# Side chains at the interface between a minibinder and a FlgN family protein

The target is a bacterial FlgN family protein.

Target sequence: MQEKKMDQLIQQLETYTECWKQFNYFVNLARTKKFGSEDEGQFLETKTVIVQQLESILASIEAGTPAKDEVLGLIGNAPSLRFLGEMNDSALRNLESQWHKLYIGWHSVLGQLKVQRQHLESKTIFGSMFEKKK

Starting binder sequence: SEAALVENVRTLKRRARQARRDYERAVEESGGAETEAVEDARSRLVSAGGHYRWAIRKHKLMLVATGDKPAKRRLERVIAQ

Modelled complex:
Amino acid sequence: MQEKKMDQLIQQLETYTECWKQFNYFVNLARTKKFGSEDEGQFLETKTVIVQQLESILASIEAGTPAKDEVLGLIGNAPSLRFLGEMNDSALRNLESQWHKLYIGWHSVLGQLKVQRQHLESKTIFGSMFEKKK
Amino acid sequence: SEAALVENVRTLKRRARQARRDYERAVEESGGAETEAVEDARSRLVSAGGHYRWAIRKHKLMLVATGDKPAKRRLERVIAQ
Repeated sequence: MQEKKMDQLIQQLETYTECWKQFNYFVNLARTKKFGSEDEGQFLETKTVIVQQLESILASIEAGTPAKDEVLGLIGNAPSLRFLGEMNDSALRNLESQWHKLYIGWHSVLGQLKVQRQHLESKTIFGSMFEKKK
Repeated sequence: SEAALVENVRTLKRRARQARRDYERAVEESGGAETEAVEDARSRLVSAGGHYRWAIRKHKLMLVATGDKPAKRRLERVIAQ
């Protein structure tokens, strides 16, 4: 069994969910309208990382959700902090709801992976006990 | 380079800590009032915090991709300081 490969995927997905937290930080920052060009640059970089990692993560997991099109749709609906800051409250709440659905989806996948990893570790420990008996 | 990335995180952490001290000083000087100076200091603190958190998150993702455990431990030490 591929314990090292599963550990890498779990770590990748953990850091991926942190990038999604960073996206939410930028949505909240945009709401304040107190941001500059450096913040815009980091927002663009955050979106880029989310998109760049998406294919690799989807290829490594077997879950049908989160859906690629939903992720790309959310990213496309948030082209800049300036754009987000100019949205009316209803539109911004809808975007935050889309974010939240996907964020929960990623955490659901992460939780399932961690459970699978614990089961694999339990089997390995019991197998080692039986194989290494004197 | 991993050394340059760790130094960037350390620099942003120092900036975030300085922004916090500036905010605390503005609040003290205002006697707790919500002055323009306090609001400006708060905005700079929020921004500095965001820059620091993104640097950490970005670097962690890059380190997961390489599998470099010593580099990950070095980054974690900077965060803990």

All structures and changes in binding described here come from computation, not from measurement.

## The middle of helix 2

The first variant makes the substitution R53H in helix 2 of the binder, where Arg53 only grazes the target's Gln22 and Tyr25. In silico it underperforms the starting design, which remains the reference, the best design so far. His53 just brushes Gln22, and the binder's Val46 now rests against Tyr25. These small shifts do not explain the loss.

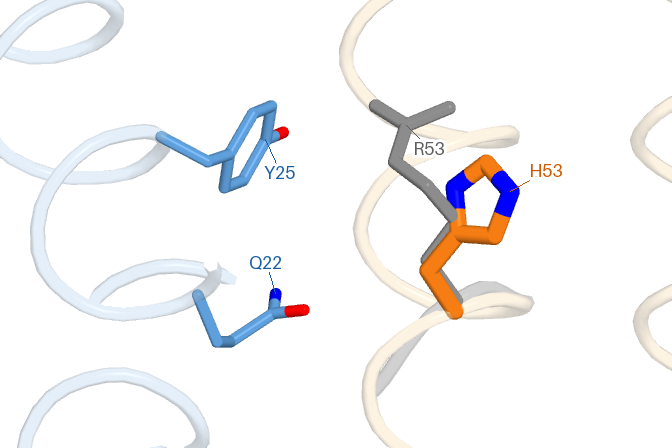
R53H beside target Gln22 and Tyr25, with the old side chain in gray, the new one in orange and the target's residues in blue. Throughout, dashed lines are the polar contacts of just the one model drawn; the discussion ignores those that don't recur across predictions.

V46Y changes a binder residue about two turns earlier, whose only steady contact is a backbone hydrogen bond to the target's Tyr25. This variant outperforms the reference in silico and takes its place. Tyr46 keeps the hydrogen bond and lies against target Tyr25, Asn28 and Leu29. The ring probably covers a partly nonpolar surface that valine is too short to reach.

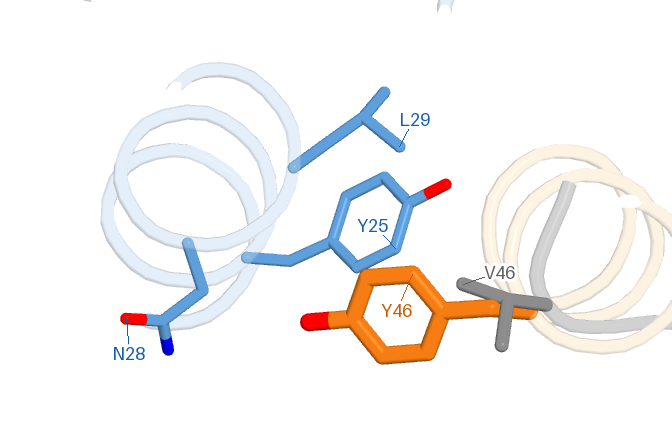
V46Y with the target's Tyr25, Asn28 and Leu29.

With Tyr46 carried forward, R57M replaces an arginine that lies along the target's Glu18, forms a salt bridge with it, and hydrogen bonds to its backbone and to target Gln22. The variant underperforms by a wide margin in silico. The binder can no longer be placed reliably on the target, so there are no new contacts to read. Methionine presumably gives up the arginine's polar interactions without supplying a fit that compensates.

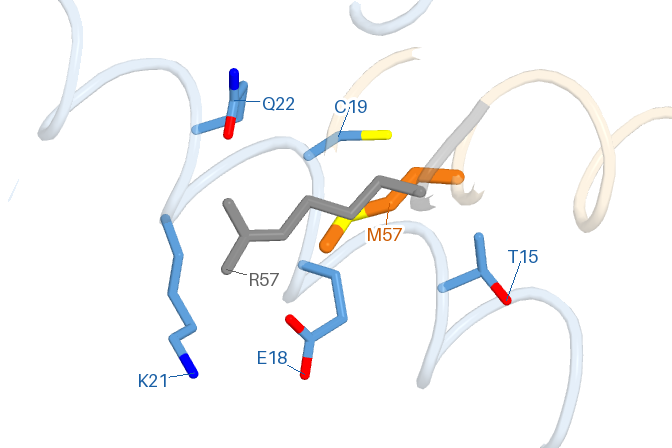
R57M among target Thr15, Glu18, Cys19, Lys21 and Gln22.

Y46S puts serine in place of the binder tyrosine that covers target Tyr25, Asn28 and Leu29. In silico, it badly underperforms the reference. Ser46 still makes the backbone hydrogen bond to Tyr25, but the packing is gone, which suggests that the value of Tyr46 lies in the surface its side chain buries.

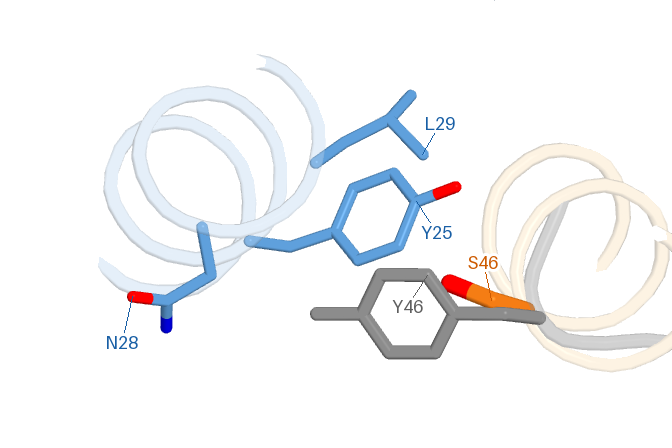
Y46S next to target Tyr25, Asn28 and Leu29.

The next substitution is W54R. The binder's Trp54 sits among the target's Cys19, Gln22, Gln42, Glu45, Thr46 and Val49, with a hydrogen bond to Glu45 and a backbone hydrogen bond to Gln22. The arginine variant greatly underperforms in silico, and no trustworthy arrangement of the complex emerges. Arginine is long and could in principle pair with Glu45, but a flexible, charged chain is probably a poor stand-in for a broad, rigid indole.

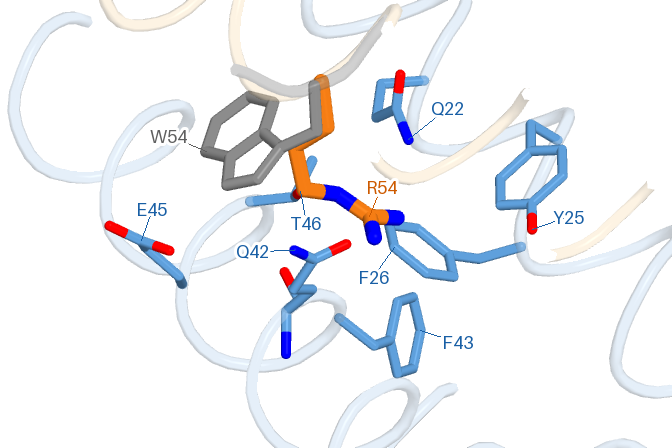
W54R, overlaid on the reference's pose, with target residues including Gln22, Gln42, Glu45 and Thr46.

R57K exchanges the binder arginine that engages target Glu18 and Gln22 for another positive residue. It underperforms severely in silico, leaving the binder's position uncertain. Charge alone is evidently not enough here. The likely difference is shape, since lysine's small terminal amine reproduces neither the flat surface nor the hydrogen bond geometry of a guanidinium group.

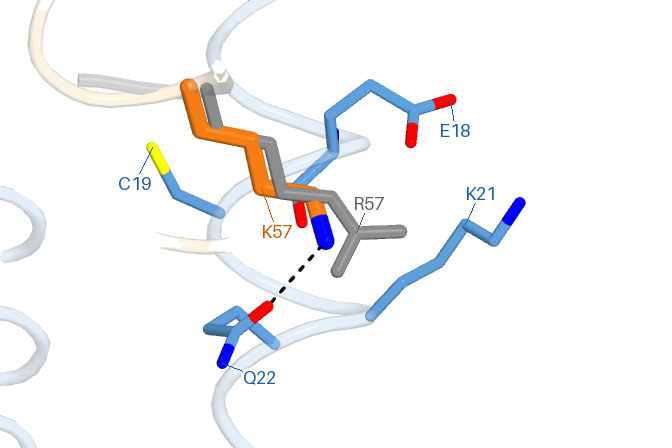
R57K with target Glu18, Cys19, Lys21 and Gln22.

In W54Q, glutamine replaces the binder tryptophan that spans the target from Cys19 and Gln22 across to Glu45 and Val49. The variant heavily underperforms the reference in silico, and its docking is too doubtful to interpret. Glutamine can donate a hydrogen bond, as the indole does, and it adds no charge, so the missing aromatic bulk is the more plausible cause.

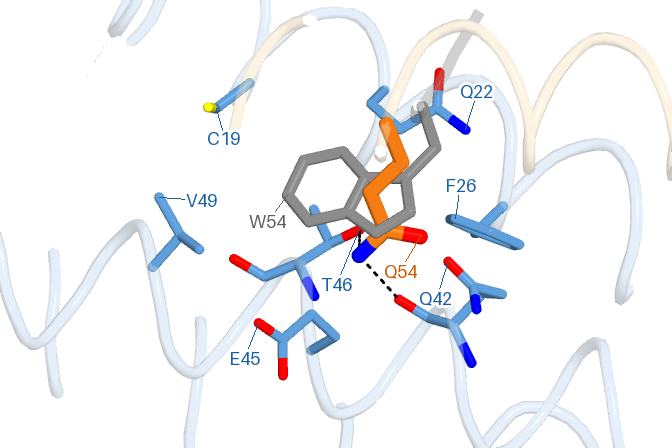
W54Q amid target residues including Cys19, Gln22, Gln42, Glu45 and Val49.

## Toward the ends of helix 2

S43W enlarges a binder serine that rests against Lys34, in a loop of the target. In silico this variant underperforms the reference. Trp43 touches the same lysine and finds no other partner. The large ring may simply be left exposed, although the contacts alone do not show why it does worse than serine.

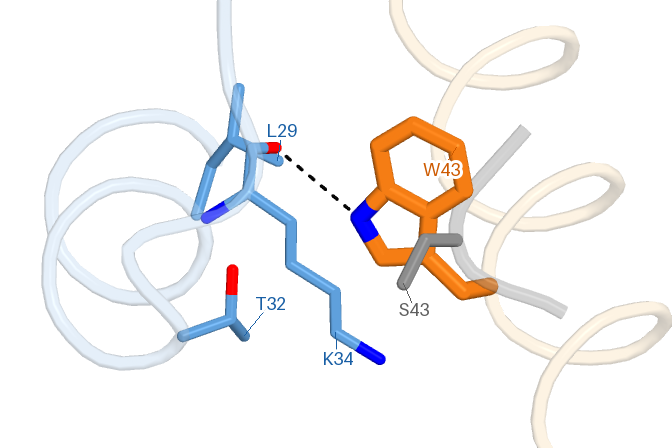
S43W near the target's Leu29, Thr32 and Lys34.

E39K/L61Q alters both ends of the binding surface. The binder's Glu39 forms a salt bridge with target Lys34, while its Leu61 lies against target Thr15 and Gln53. Together the substitutions underperform by a large margin in silico. Lys39 now hardly reaches Lys34, and Gln61 only skims Thr15 and the target's Val49.

The rest of the helix adjusts too. Binder Ser43 gains contacts with target Thr32 and the Lys34 backbone, and binder Ser47 meets target Leu29. Meanwhile binder Tyr46 and Gly50 lose their backbone hydrogen bonds to the target, and Trp54 parts from target Thr46. Both the pairing of like charges and the loss of leucine's nonpolar surface could contribute, and this variant cannot separate them.

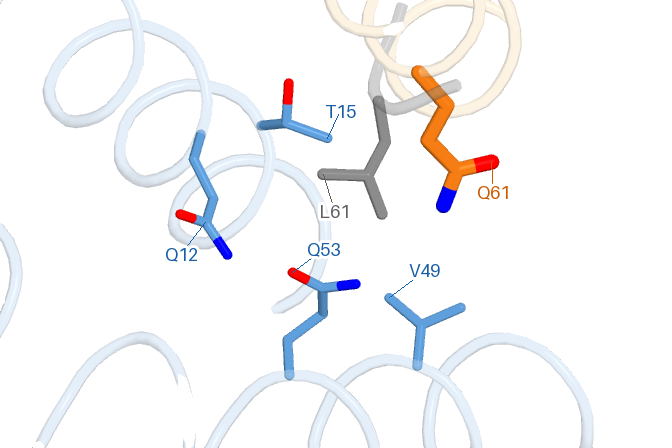
The L61Q substitution with target Gln12, Thr15, Val49 and Gln53.

L61K changes only the binder leucine that contacts target Thr15 and Gln53. This variant also underperforms sharply in silico, with no dependable placement on the target. Position 61 therefore seems to matter in its own right. It probably needs a nonpolar side chain, since burying a charged or polar tip means stripping away its water, a reading that also fits the glutamine variant.

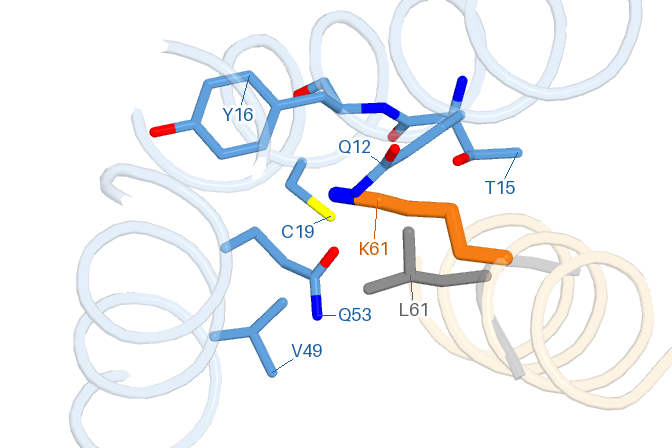
L61K, superimposed on the reference's pose, with target residues including Thr15, Val49 and Gln53.

## Either side of Trp54

S47M/R57I replaces binder Ser47, which hydrogen bonds to target Asp39, and binder Arg57, with its links to target Glu18 and Gln22. The pair outperforms the reference in silico, and both substitutions are carried forward alongside V46Y. Met47 leans on target Leu29, Ile57 fits against Glu18 and Gln22, and the binder's Lys60 takes over the salt bridge to Glu18. Packing is lost between binder Ser43 and target Lys34, and between binder Lys58 and target Glu45.

So arginine is not indispensable at position 57, despite the methionine and lysine results. Compact, branched isoleucine may fit where those flexible chains do not, while leaving Lys60 to satisfy the acid. Alternatively, Met47 may gain enough to cover a cost at 57. Neither substitution is tested alone, so the credit belongs to the pair.

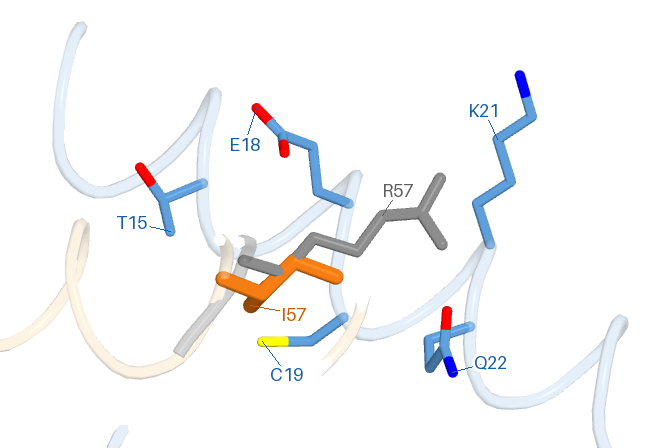
The R57I substitution with target Thr15, Glu18, Cys19, Lys21 and Gln22.

## Helix 1

R10E reverses a charge on the binder's first helix, where Arg10 has no lasting contact with the target. The variant performs about level with the reference in silico and is not kept. Glu10 likewise finds no steady partner, so the target probably senses little of the change.

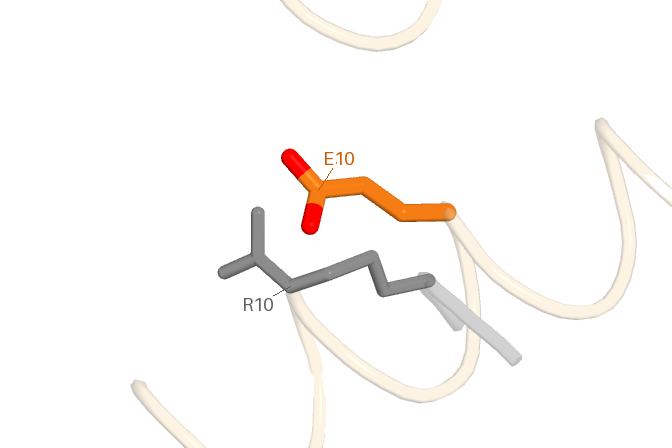
R10E on the binder, with no target residue near enough to draw.

On the same helix, L12K replaces a leucine that also makes no consistent contact with the target. In silico the variant outperforms the reference, so Lys12 is retained from here on. It forms a salt bridge with the target's Glu38. Lysine's length and charge apparently let helix 1 reach an acidic patch to which leucine has nothing to offer.

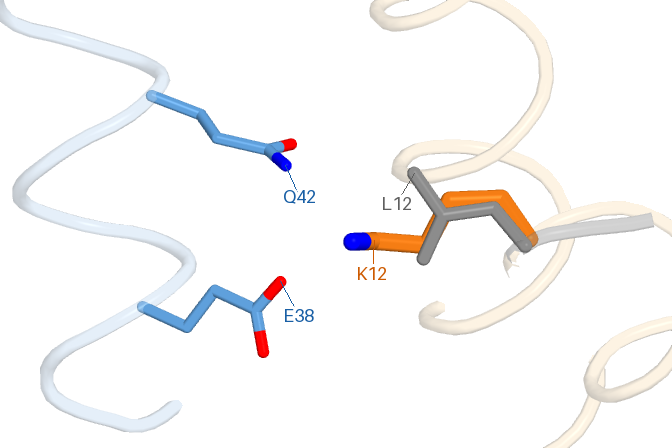
L12K with the target's Glu38 and Gln42.

## The binding face of helix 2

W54N places asparagine where the binder's tryptophan, in the current reference, contacts target Gln22, Gln42, Glu45, Thr46 and Val49. The result strongly underperforms in silico. Asn54 hydrogen bonds to Gln22 and touches Gln42, but no longer reaches the others.

Elsewhere, binder Met47, Arg53 and Ile57 pick up contacts with target Leu29, Gln22 and Cys19, respectively. However, binder Lys12 and His51 both lose hold of target Glu38, and binder Tyr46 loses its hydrogen bond to target Tyr25. As with arginine and glutamine, a polar replacement seems unable to fill the indole's place, and here the disturbance spreads along the interface.

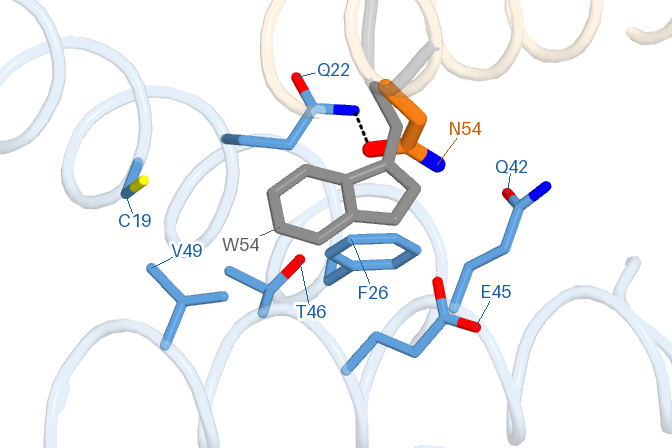
W54N among target residues including Gln22, Gln42, Glu45, Thr46 and Val49.

Y46H gives the binder a smaller ring in place of the tyrosine, which now lies on target Tyr25 and Leu29. In silico it roughly matches the reference, and tyrosine stays. His46 preserves both the backbone hydrogen bond and the packing with Tyr25, though not the Leu29 contact, and binder Met47 gains a contact with target Phe35. Set beside valine and serine, this suggests that a ring against Tyr25 is the main requirement.

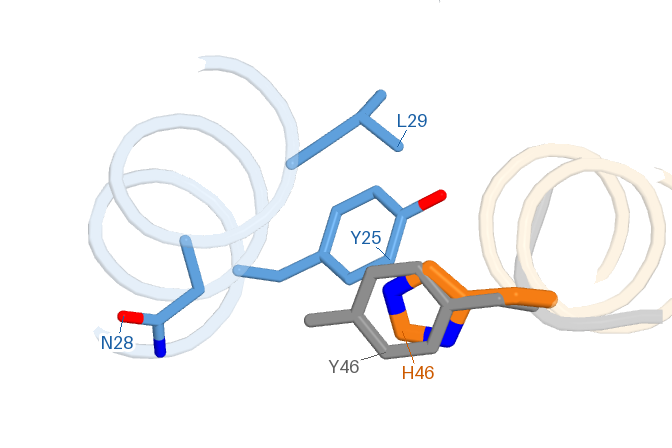
Y46H alongside target Tyr25, Asn28 and Leu29.

K58D reverses the charge of the binder lysine that forms a salt bridge with target Glu45. The variant underperforms the reference by a long way in silico. Asp58 has no stable target contact. Binder Lys12 and His51 again let go of target Glu38, and the hydrogen bond from binder Tyr46 to target Tyr25 disappears, although binder Met47 and Ile57 gain contacts with target Leu29 and Cys19. Repulsion from Glu45 probably adds to the cost of the lost salt bridge and nudges the binder out of position.

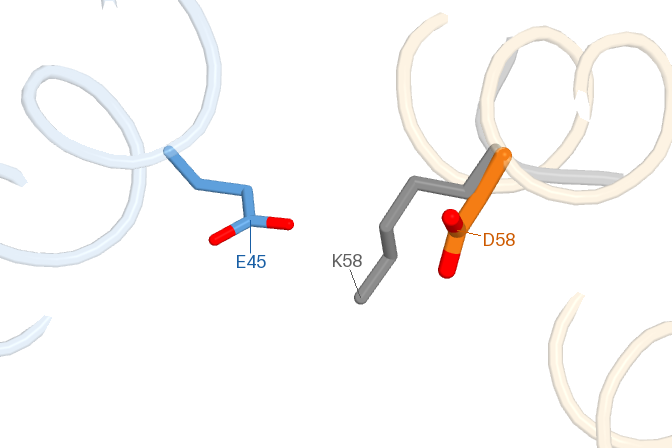
K58D with the target's Glu45.

## The whole interface

The best design overall carries L12K/V46Y/S47M/R57I. It far outperforms the starting design in silico, and its interface is predicted with confidence.

Final binder sequence: SEAALVENVRTKKRRARQARRDYERAVEESGGAETEAVEDARSRLYMAGGHYRWAIIKHKLMLVATGDKPAKRRLERVIAQ

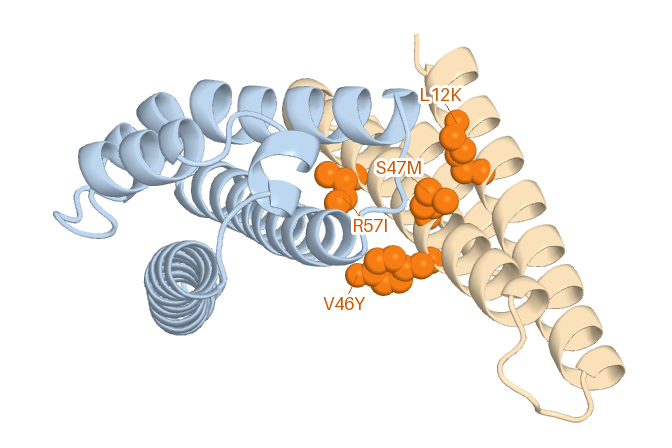
The final complex, with the target in pale blue, the binder in pale orange and the side chains that differ from the start as orange spheres.

The predictions favor a binder helix anchored by tryptophan at position 54, where it bridges target Gln22 and the stretch from Gln42 to Val49 and hydrogen bonds to Glu45. Toward one end they favor an aromatic ring at binder position 46, tyrosine or histidine, against target Tyr25. Toward the other they favor nonpolar leucine at 61, against target Thr15 and Val49. Binder Met47 and Ile57 are favored as a pair, with the isoleucine on target Glu18 and Gln22. The methionine's partner varies between models and is target Asp39 in the final one. Binder Gly50, His51 and Val64 also contact the target, but no variant tests them.

Around this core, the models favor positive side chains facing the target's glutamates: binder Lys12 with Glu38, Lys58 with Glu45 and, though it is never varied, Lys60 with Glu18. They disfavor polar or charged replacements at binder positions 54 and 61, a small side chain at 46, methionine or lysine as a lone change at 57, and an acid at 58. Histidine at 53 and tryptophan at 43 carry smaller predicted costs, and the latter suggests that added bulk is useful only where it finds more of the target to cover.